The starting design is a helical minibinder of 94 residues with no reliably predicted position on its target, an ArsR/SmtB family transcription factor from Rhodospirillales (possibly a single domain of it).

Target sequence: MSPDAEGGPTALAESDASHVLTEDAQRAADFLKTLANPWRLRILCALAEGPLAVGVLAARIGAREGLVSQHLMRLRAEGLVRGERNGHNVTYSLTSGPAAEVIAVLHRAFCAR

Starting binder sequence: MSERIERLIAEFDEETRRVPAPRHLIAVSINLVRLRLEAEGASEEQVREAFRRLRAIARRNLAGDPEKREAILRALEEWMRAAIRRARRRAAAQ

Computed backbone of the complex, before any changes:
Amino acid sequence: MSPDAEGGPTALAESDASHVLTEDAQRAADFLKTLANPWRLRILCALAEGPLAVGVLAARIGAREGLVSQHLMRLRAEGLVRGERNGHNVTYSLTSGPAAEVIAVLHRAFCAR
Amino acid sequence: MSERIERLIAEFDEETRRVPAPRHLIAVSINLVRLRLEAEGASEEQVREAFRRLRAIARRNLAGDPEKREAILRALEEWMRAAIRRARRRAAAQ
Repeated sequence: MSPDAEGGPTALAESDASHVLTEDAQRAADFLKTLANPWRLRILCALAEGPLAVGVLAARIGAREGLVSQHLMRLRAEGLVRGERNGHNVTYSLTSGPAAEVIAVLHRAFCAR
Repeated sequence: MSERIERLIAEFDEETRRVPAPRHLIAVSINLVRLRLEAEGASEEQVREAFRRLRAIARRNLAGDPEKREAILRALEEWMRAAIRRARRRAAAQ
């Protein structure tokens, strides 16, 4: 019968501004703050091309493994990368979701050239 | 396949059609498909189908660059096998 039984115009007219401004904006801002470090961006650009062990990642970006490991711990704590143990080695990759697509855009603009 | 996965496969098609085909961007496009399949909890069958389509695209679009084509096909096979292992572990944990 009528689709207005599902919520009506009043329910649809309720403001979404409060919802959008409080949760989604804060999560997006936190994500961007995590990216605001050149070493972390270089790490993320390398991982955009696929998973890498810490040693390979360090060699690729020209940094010590200790420095790379510290940034990877921060990225892991923020949910942007994950480590996967395969025997004696840990391979890092980007986590799935919208962050990976944003990193792909940054990779095209700044990292692949 | 979800709309998101279809879009990512189309992006791979577009990247592999460029002249010259940009290896690093192709790698990113494959990785995005892999990550989206994982995010959606793709079954082994869905992973095999997605990678079958990627291999067909690579064979078609990179026919003029056999060395690059074979490198991409090897990477696709390796990544598919890893993705299948993860799909099997998800199924076993449920």

All structures and binding outcomes here come from computed interfaces, and none has been tested by experiment. Each variant is made from, and compared with, the best design up to that point, called the working design.

## Variant 1: L35I

For L35I, the predicted call is no difference. In helix 2 of the binder, Ile35 rests against target Leu94, Ser96 and Ala100, whereas the original leucine has no dependable contacts. Isoleucine keeps the size and nonpolar character of leucine, which plausibly suits this largely hydrophobic patch. The starting sequence remains the working design.

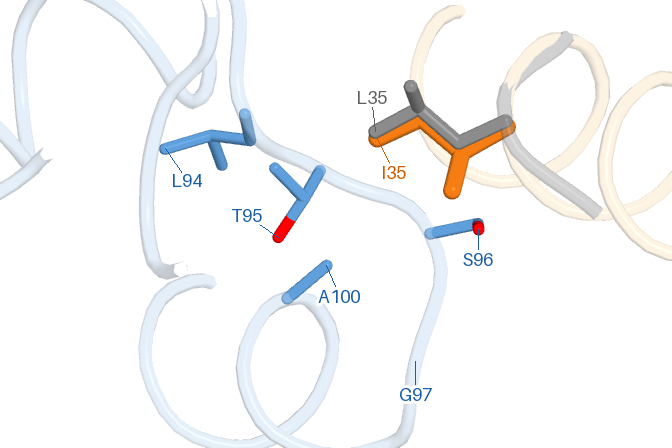
L35I near target Leu94, Ser96 and Ala100, with the old side chain in gray, the new one in orange and target residues in blue. Only one of the repeated predictions is pictured each time, with dashes for its possible hydrogen bonds; the text follows the consensus of the predictions, so the two can differ.

## Variant 2: L35V

L35V is predicted to render the binder less potent at binding the target. Valine branches close to the backbone, as isoleucine does, but is one carbon smaller. Side-chain volume may therefore matter here, although the binder's placement is uncertain both before and after. Leu35 stays.

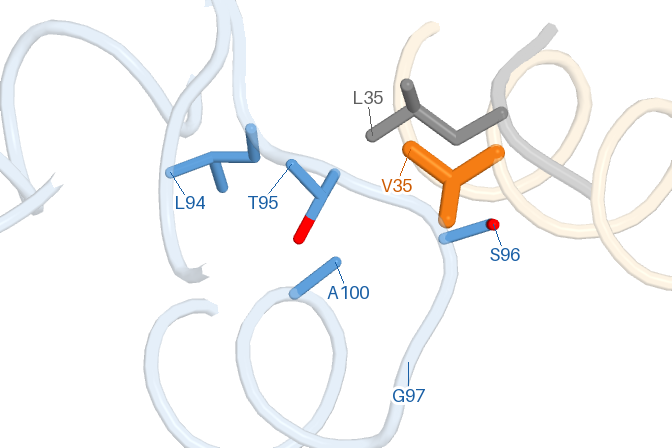
L35V beside target Leu94, Ser96 and Ala100.

## Variant 3: L32N

The computed effect of L32N is reduced target engagement relative to the working design. A polar amide takes the place of a hydrophobic, helix-favoring side chain in helix 2 of the binder. Lost nonpolar surface or a less stable helix could be responsible, but neither residue has trustworthy contacts. The replacement is dropped.

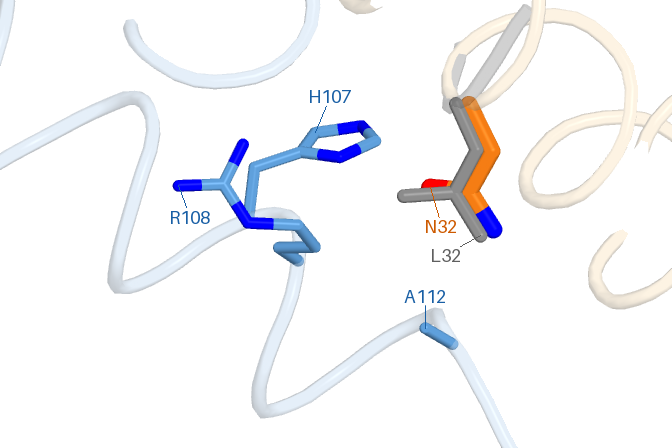
L32N with target His107, Arg108 and Ala112, the old binder superimposed on the new pose.

## Variant 4: V28T

The predicted affinity conferred by V28T trails that of the working design. Threonine has nearly the shape of valine, with a hydroxyl in place of a methyl group, so this helix 2 position may disfavor polarity. Neither version settles clearly on the target, and the binder keeps Val28.

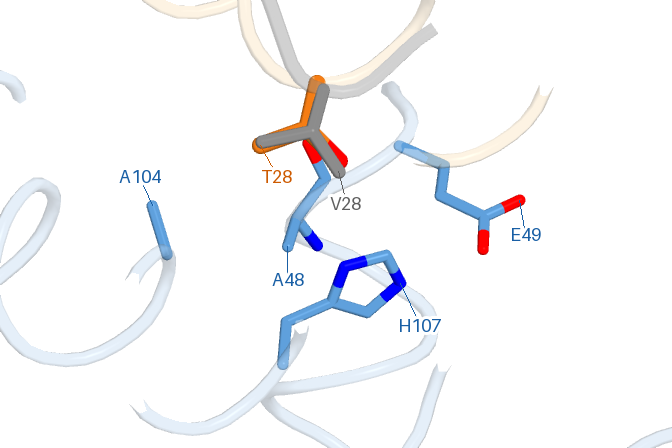
V28T among target Ala48, Glu49, Ala104 and His107.

## Variant 5: R7D and R34Y

For R7D with R34Y, the predicted call is worse. The binder undergoes a charge reversal in helix 1 and trades a positive side chain for an aromatic one in helix 2. With the docking unresolved, contacts explain nothing, and neither replacement can be singled out. Both are discarded.

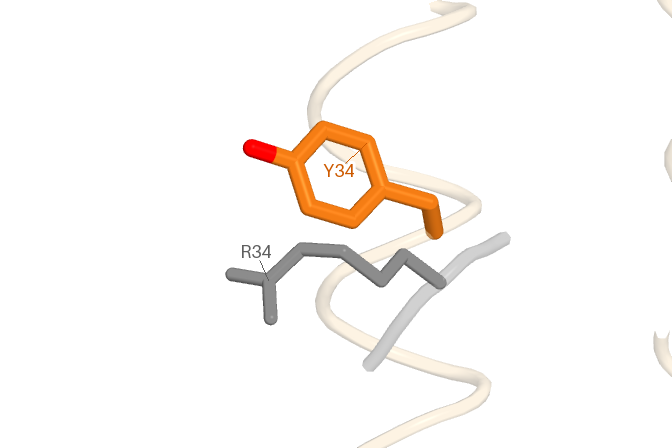
R34Y with the old binder overlaid on the new pose and no target residue near enough to draw.

## Variant 6: V28W

V28W is expected to make the binder less potent against the target. A large indole ring replaces the compact valine in helix 2, and the binding position remains uncertain. Taken with V28T, the result suggests that added bulk is tolerated no better than polarity. The working design is unchanged.

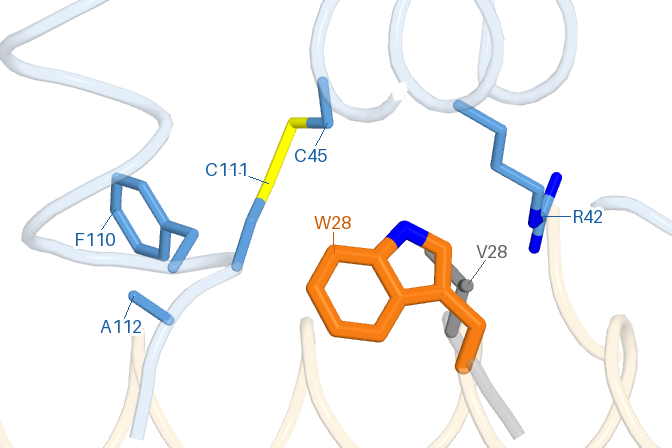
V28W near target Arg42, Cys45 and Phe110, with the old binder aligned to the new pose.

## Variant 7: A27L

With A27L, modelled target engagement is comparable to that of the working design. Alanine and leucine both favor helices, so helix 2 of the binder probably accommodates either. The extra nonpolar surface produces no well-defined docking, and the replacement is not adopted.

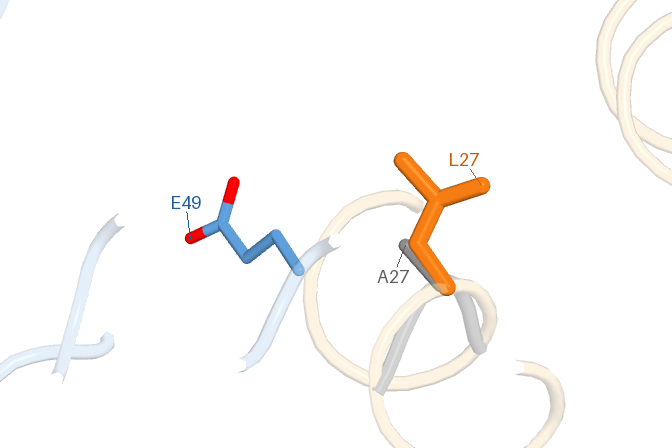
A27L next to target Glu49.

## Variant 8: R86Y

The affinity computed for R86Y falls short of that of the working design. In helix 4 of the binder, a flexible, positively charged side chain gives way to a neutral aromatic ring. No reliable contacts are available to explain the decline, and Arg86 is retained.

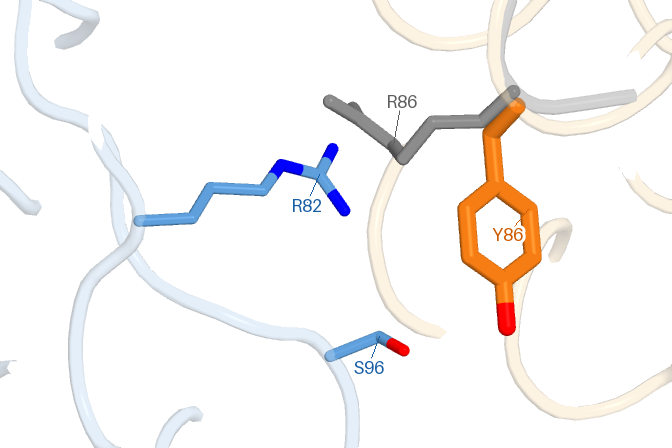
R86Y with target Arg82 and Ser96, the old binder superimposed on the new pose.

## Variant 9: L35F and E38D

For L35F with E38D, the computed call is worse. Both lie in helix 2 of the binder, where phenylalanine adds bulk and aspartate shortens the reach of a negative charge. Either could be costly, but the complex is too poorly defined to tell. Neither is carried forward.

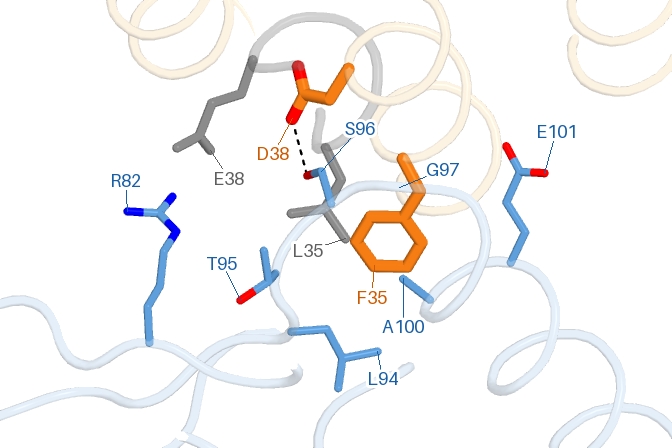
L35F and E38D with target Arg82, Leu94, Ser96 and Ala100.

## Variant 10: N31A and A39I

N31A and A39I together are predicted to render the binder less potent. Its helix 2 loses an amide capable of hydrogen bonding and gains a branched hydrophobic side chain about two turns along. The binder still has no settled position, so the cause is unknown. The pair is set aside.

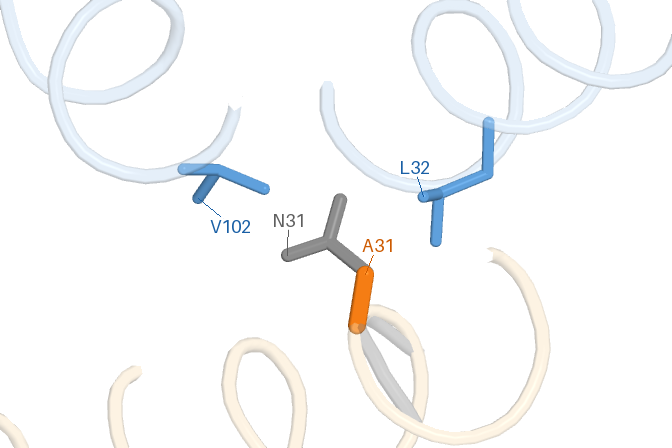
N31A near target Leu32 and Val102, with the old binder overlaid on the new pose.

## Variant 11: E15D and N31H

The modelled effect of E15D with N31H is reduced engagement relative to the working design. An acidic side chain shortens in helix 1 of the binder, while an amide becomes a larger imidazole in helix 2. Their effects cannot be separated or traced to contacts, and both are left behind.

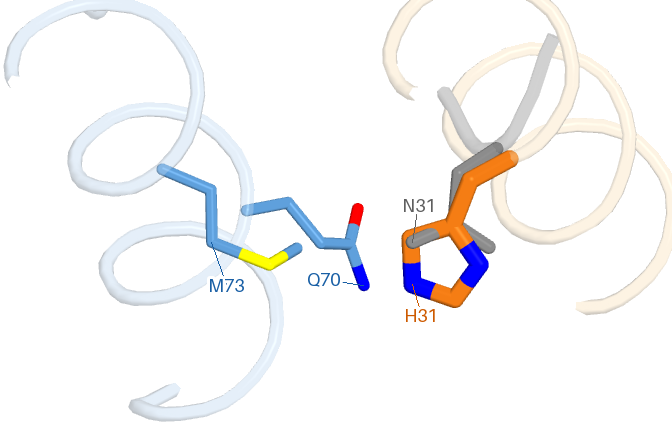
N31H near target Gln70 and Met73, with the old binder aligned to the new pose.

## Variant 12: V28I and W79F

The expected affinity with V28I and W79F trails that of the working design. The binder gains a carbon in helix 2 and takes a smaller aromatic side chain in helix 4. Both replacements are conservative, and without a credible docked arrangement the loss cannot be assigned to either. This variant is not kept.

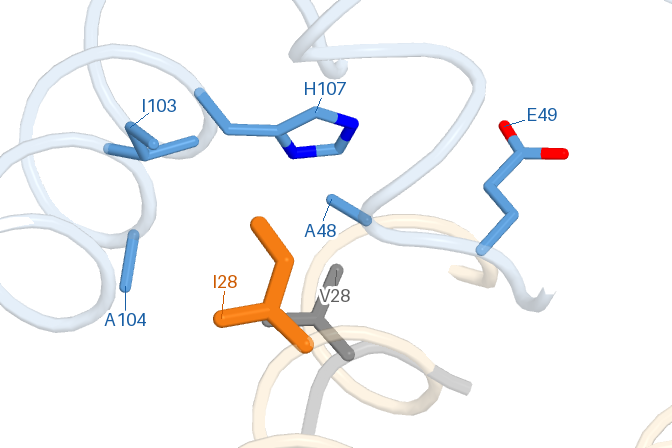
V28I among target Ala48, Glu49, Ile103, Ala104 and His107.

## Variant 13: H24N and R86K

For H24N with R86K, the predicted call is no difference. Unlike the original residues, the new ones have identifiable partners. Binder Asn24, in helix 2, lies against target Glu49. Binder Lys86, in helix 4, forms a salt bridge with target Glu84 but also sits near the positive charge of target Arg82. Attraction and repulsion may partly offset each other, though neither replacement is tested alone. The starting sequence remains the working design.

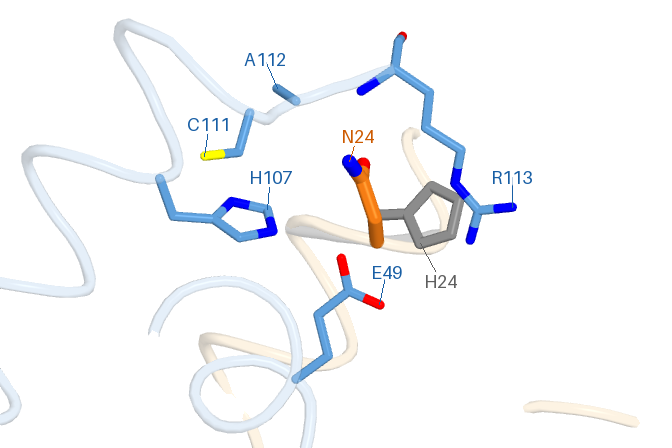
H24N with target Glu49, His107 and Arg113.

## Variant 14: N31R

N31R is expected to leave the binder less potent at binding the target. A long, positive side chain replaces a short, neutral amide in helix 2, and neither can be placed on the target with confidence. The paired variants containing alanine or histidine here also fare worse, which is consistent with a preference for asparagine. Asn31 stays.

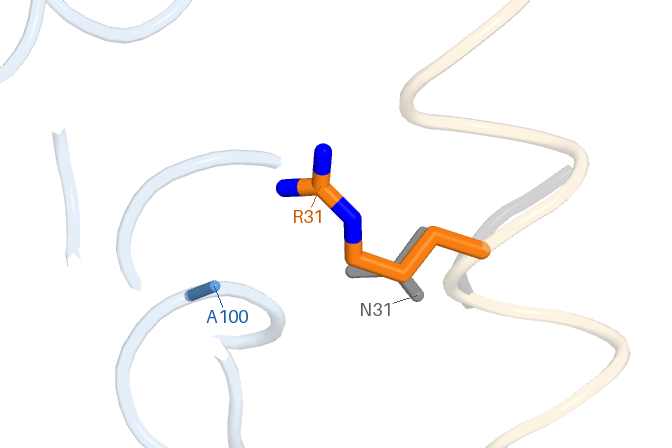
N31R beside target Ala100, the old binder superimposed on the new pose.

## Variant 15: L25E

The predicted effect of L25E is greatly improved target engagement relative to the working design. Binder Leu25, in helix 2, has no dependable contacts, whereas Glu25 forms a hydrogen bond with target His107 and lies against target Arg108 and Ala112.

A carboxylate can accept a hydrogen bond that leucine cannot, and its negative charge complements the nearby arginine. A reasonable inference is that this polar match helps fix the helix in one position on the target. The L25E variant becomes the working design.

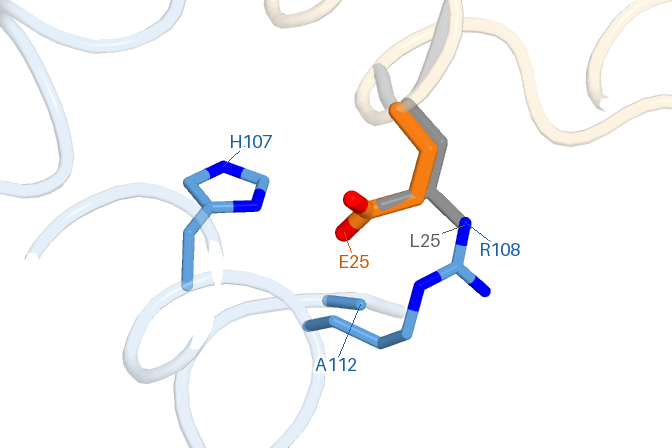
L25E with target His107, Arg108 and Ala112.

## Variant 16: H24R and A27N

The predicted affinity conferred by H24R with A27N exceeds that of the working design. Both positions lie in helix 2 of the binder and face target Glu49. His24 touches this glutamate and forms a hydrogen bond with it, while Arg24 keeps the packing and forms a salt bridge instead. Binder Ala27 also rests on the glutamate, whereas Asn27 only grazes it and target Ala48. Elsewhere, a backbone hydrogen bond between binder Leu35 and target Ser96 is lost.

The new charge pair could outweigh these losses, but the gain can be credited only to the two replacements together. Both join L25E in the working design.

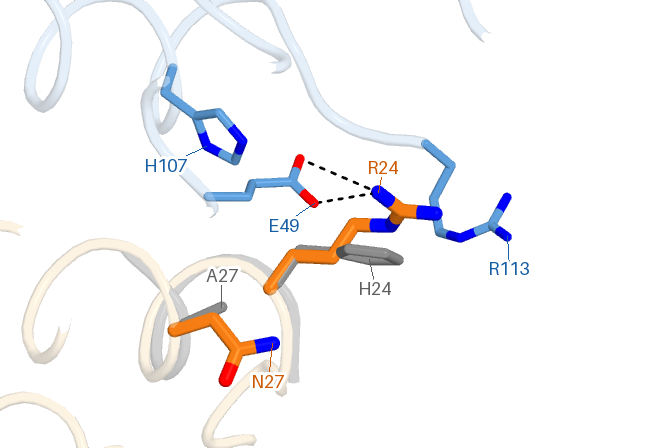
H24R and A27N with target Glu49, His107 and Arg113.

## Variant 17: W79F

For W79F, the computed call is better. In helix 4 of the binder, Trp79 contacts target Glu49 and Gly50, while the smaller Phe79 reaches only Gly50. Contacts also change along helix 2. Binder Leu32 gains packing against target Glu101 and Ala104, binder Glu38 gains a salt bridge with target Arg82, and binder Asn31 loses its packing against target Glu49.

The smaller ring may let helix 2 settle more favorably along the target. W79F also appears in the poorer variant 12, where it is paired with V28I and lacks the replacements at positions 24, 25 and 27, so its benefit may depend on the surrounding sequence. Here it is carried forward.

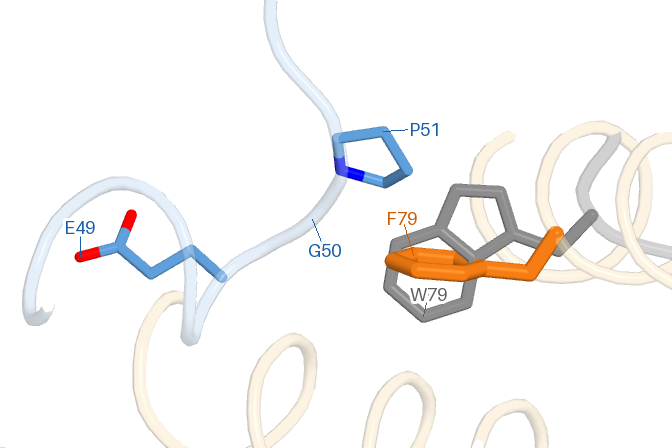
W79F beside target Glu49, Gly50 and Pro51.

## The resulting design

The best design overall carries H24R, L25E, A27N and W79F. It is predicted to bind far better than the starting design, and its interface is modelled with confidence.

Final binder sequence: MSERIERLIAEFDEETRRVPAPRREINVSINLVRLRLEAEGASEEQVREAFRRLRAIARRNLAGDPEKREAILRALEEFMRAAIRRARRRAAAQ

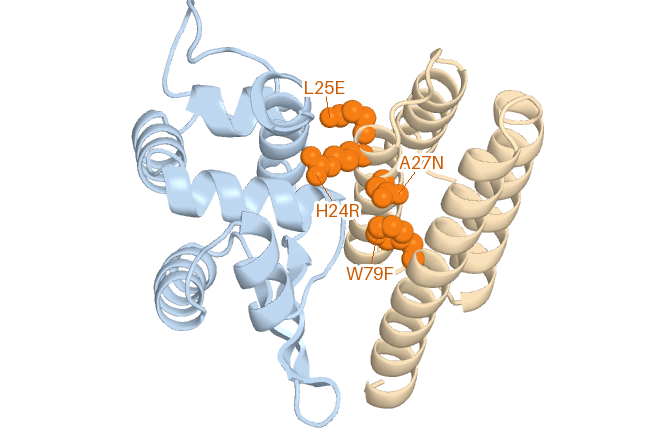
The whole final complex, with the target in pale blue, the binder in pale orange and the side chains that differ from the start as orange spheres.

## What the target favors

The predictions favor an interface carried mainly by helix 2 of the binder, with a largely nonpolar center and complementary charges toward each end. The clearest preference is for glutamate at binder position 25, beside target His107 and Arg108. Arginine at 24 and asparagine at 27 are favored as a pair facing target Glu49. With these in place, phenylalanine is preferred to tryptophan at binder position 79, against the target loop at Gly50.

In the center, binder Val28 fits against target Ala48, Glu49, Ala104 and His107, and a compact nonpolar side chain appears to suit it. Binder Asn31 forms hydrogen bonds with the backbone of target Leu47 and Ala48, which may explain the preference for a short amide. Binder Leu32 covers target Ala100, Glu101 and Ala104, and binder Leu35 meets target Leu94 and Ser96. Both positions appear to need aliphatic bulk, with isoleucine about as good at 35.

Around this center, modelled salt bridges link binder Arg7 to target Glu101, binder Glu15 to target Arg108, binder Glu38 to target Arg82, and binder Arg89 to target Glu84. No variant isolates the contribution of any of these binder residues.

The predictions argue against threonine or tryptophan at binder position 28, arginine at 31, asparagine at 32, valine at 35 and tyrosine at 86. These cautions come from designs whose docking is uncertain, so their structural causes remain inferences. Overall, the predictions favor preserving size and polarity in the middle of helix 2 while matching the target's charged and polar groups at its edges.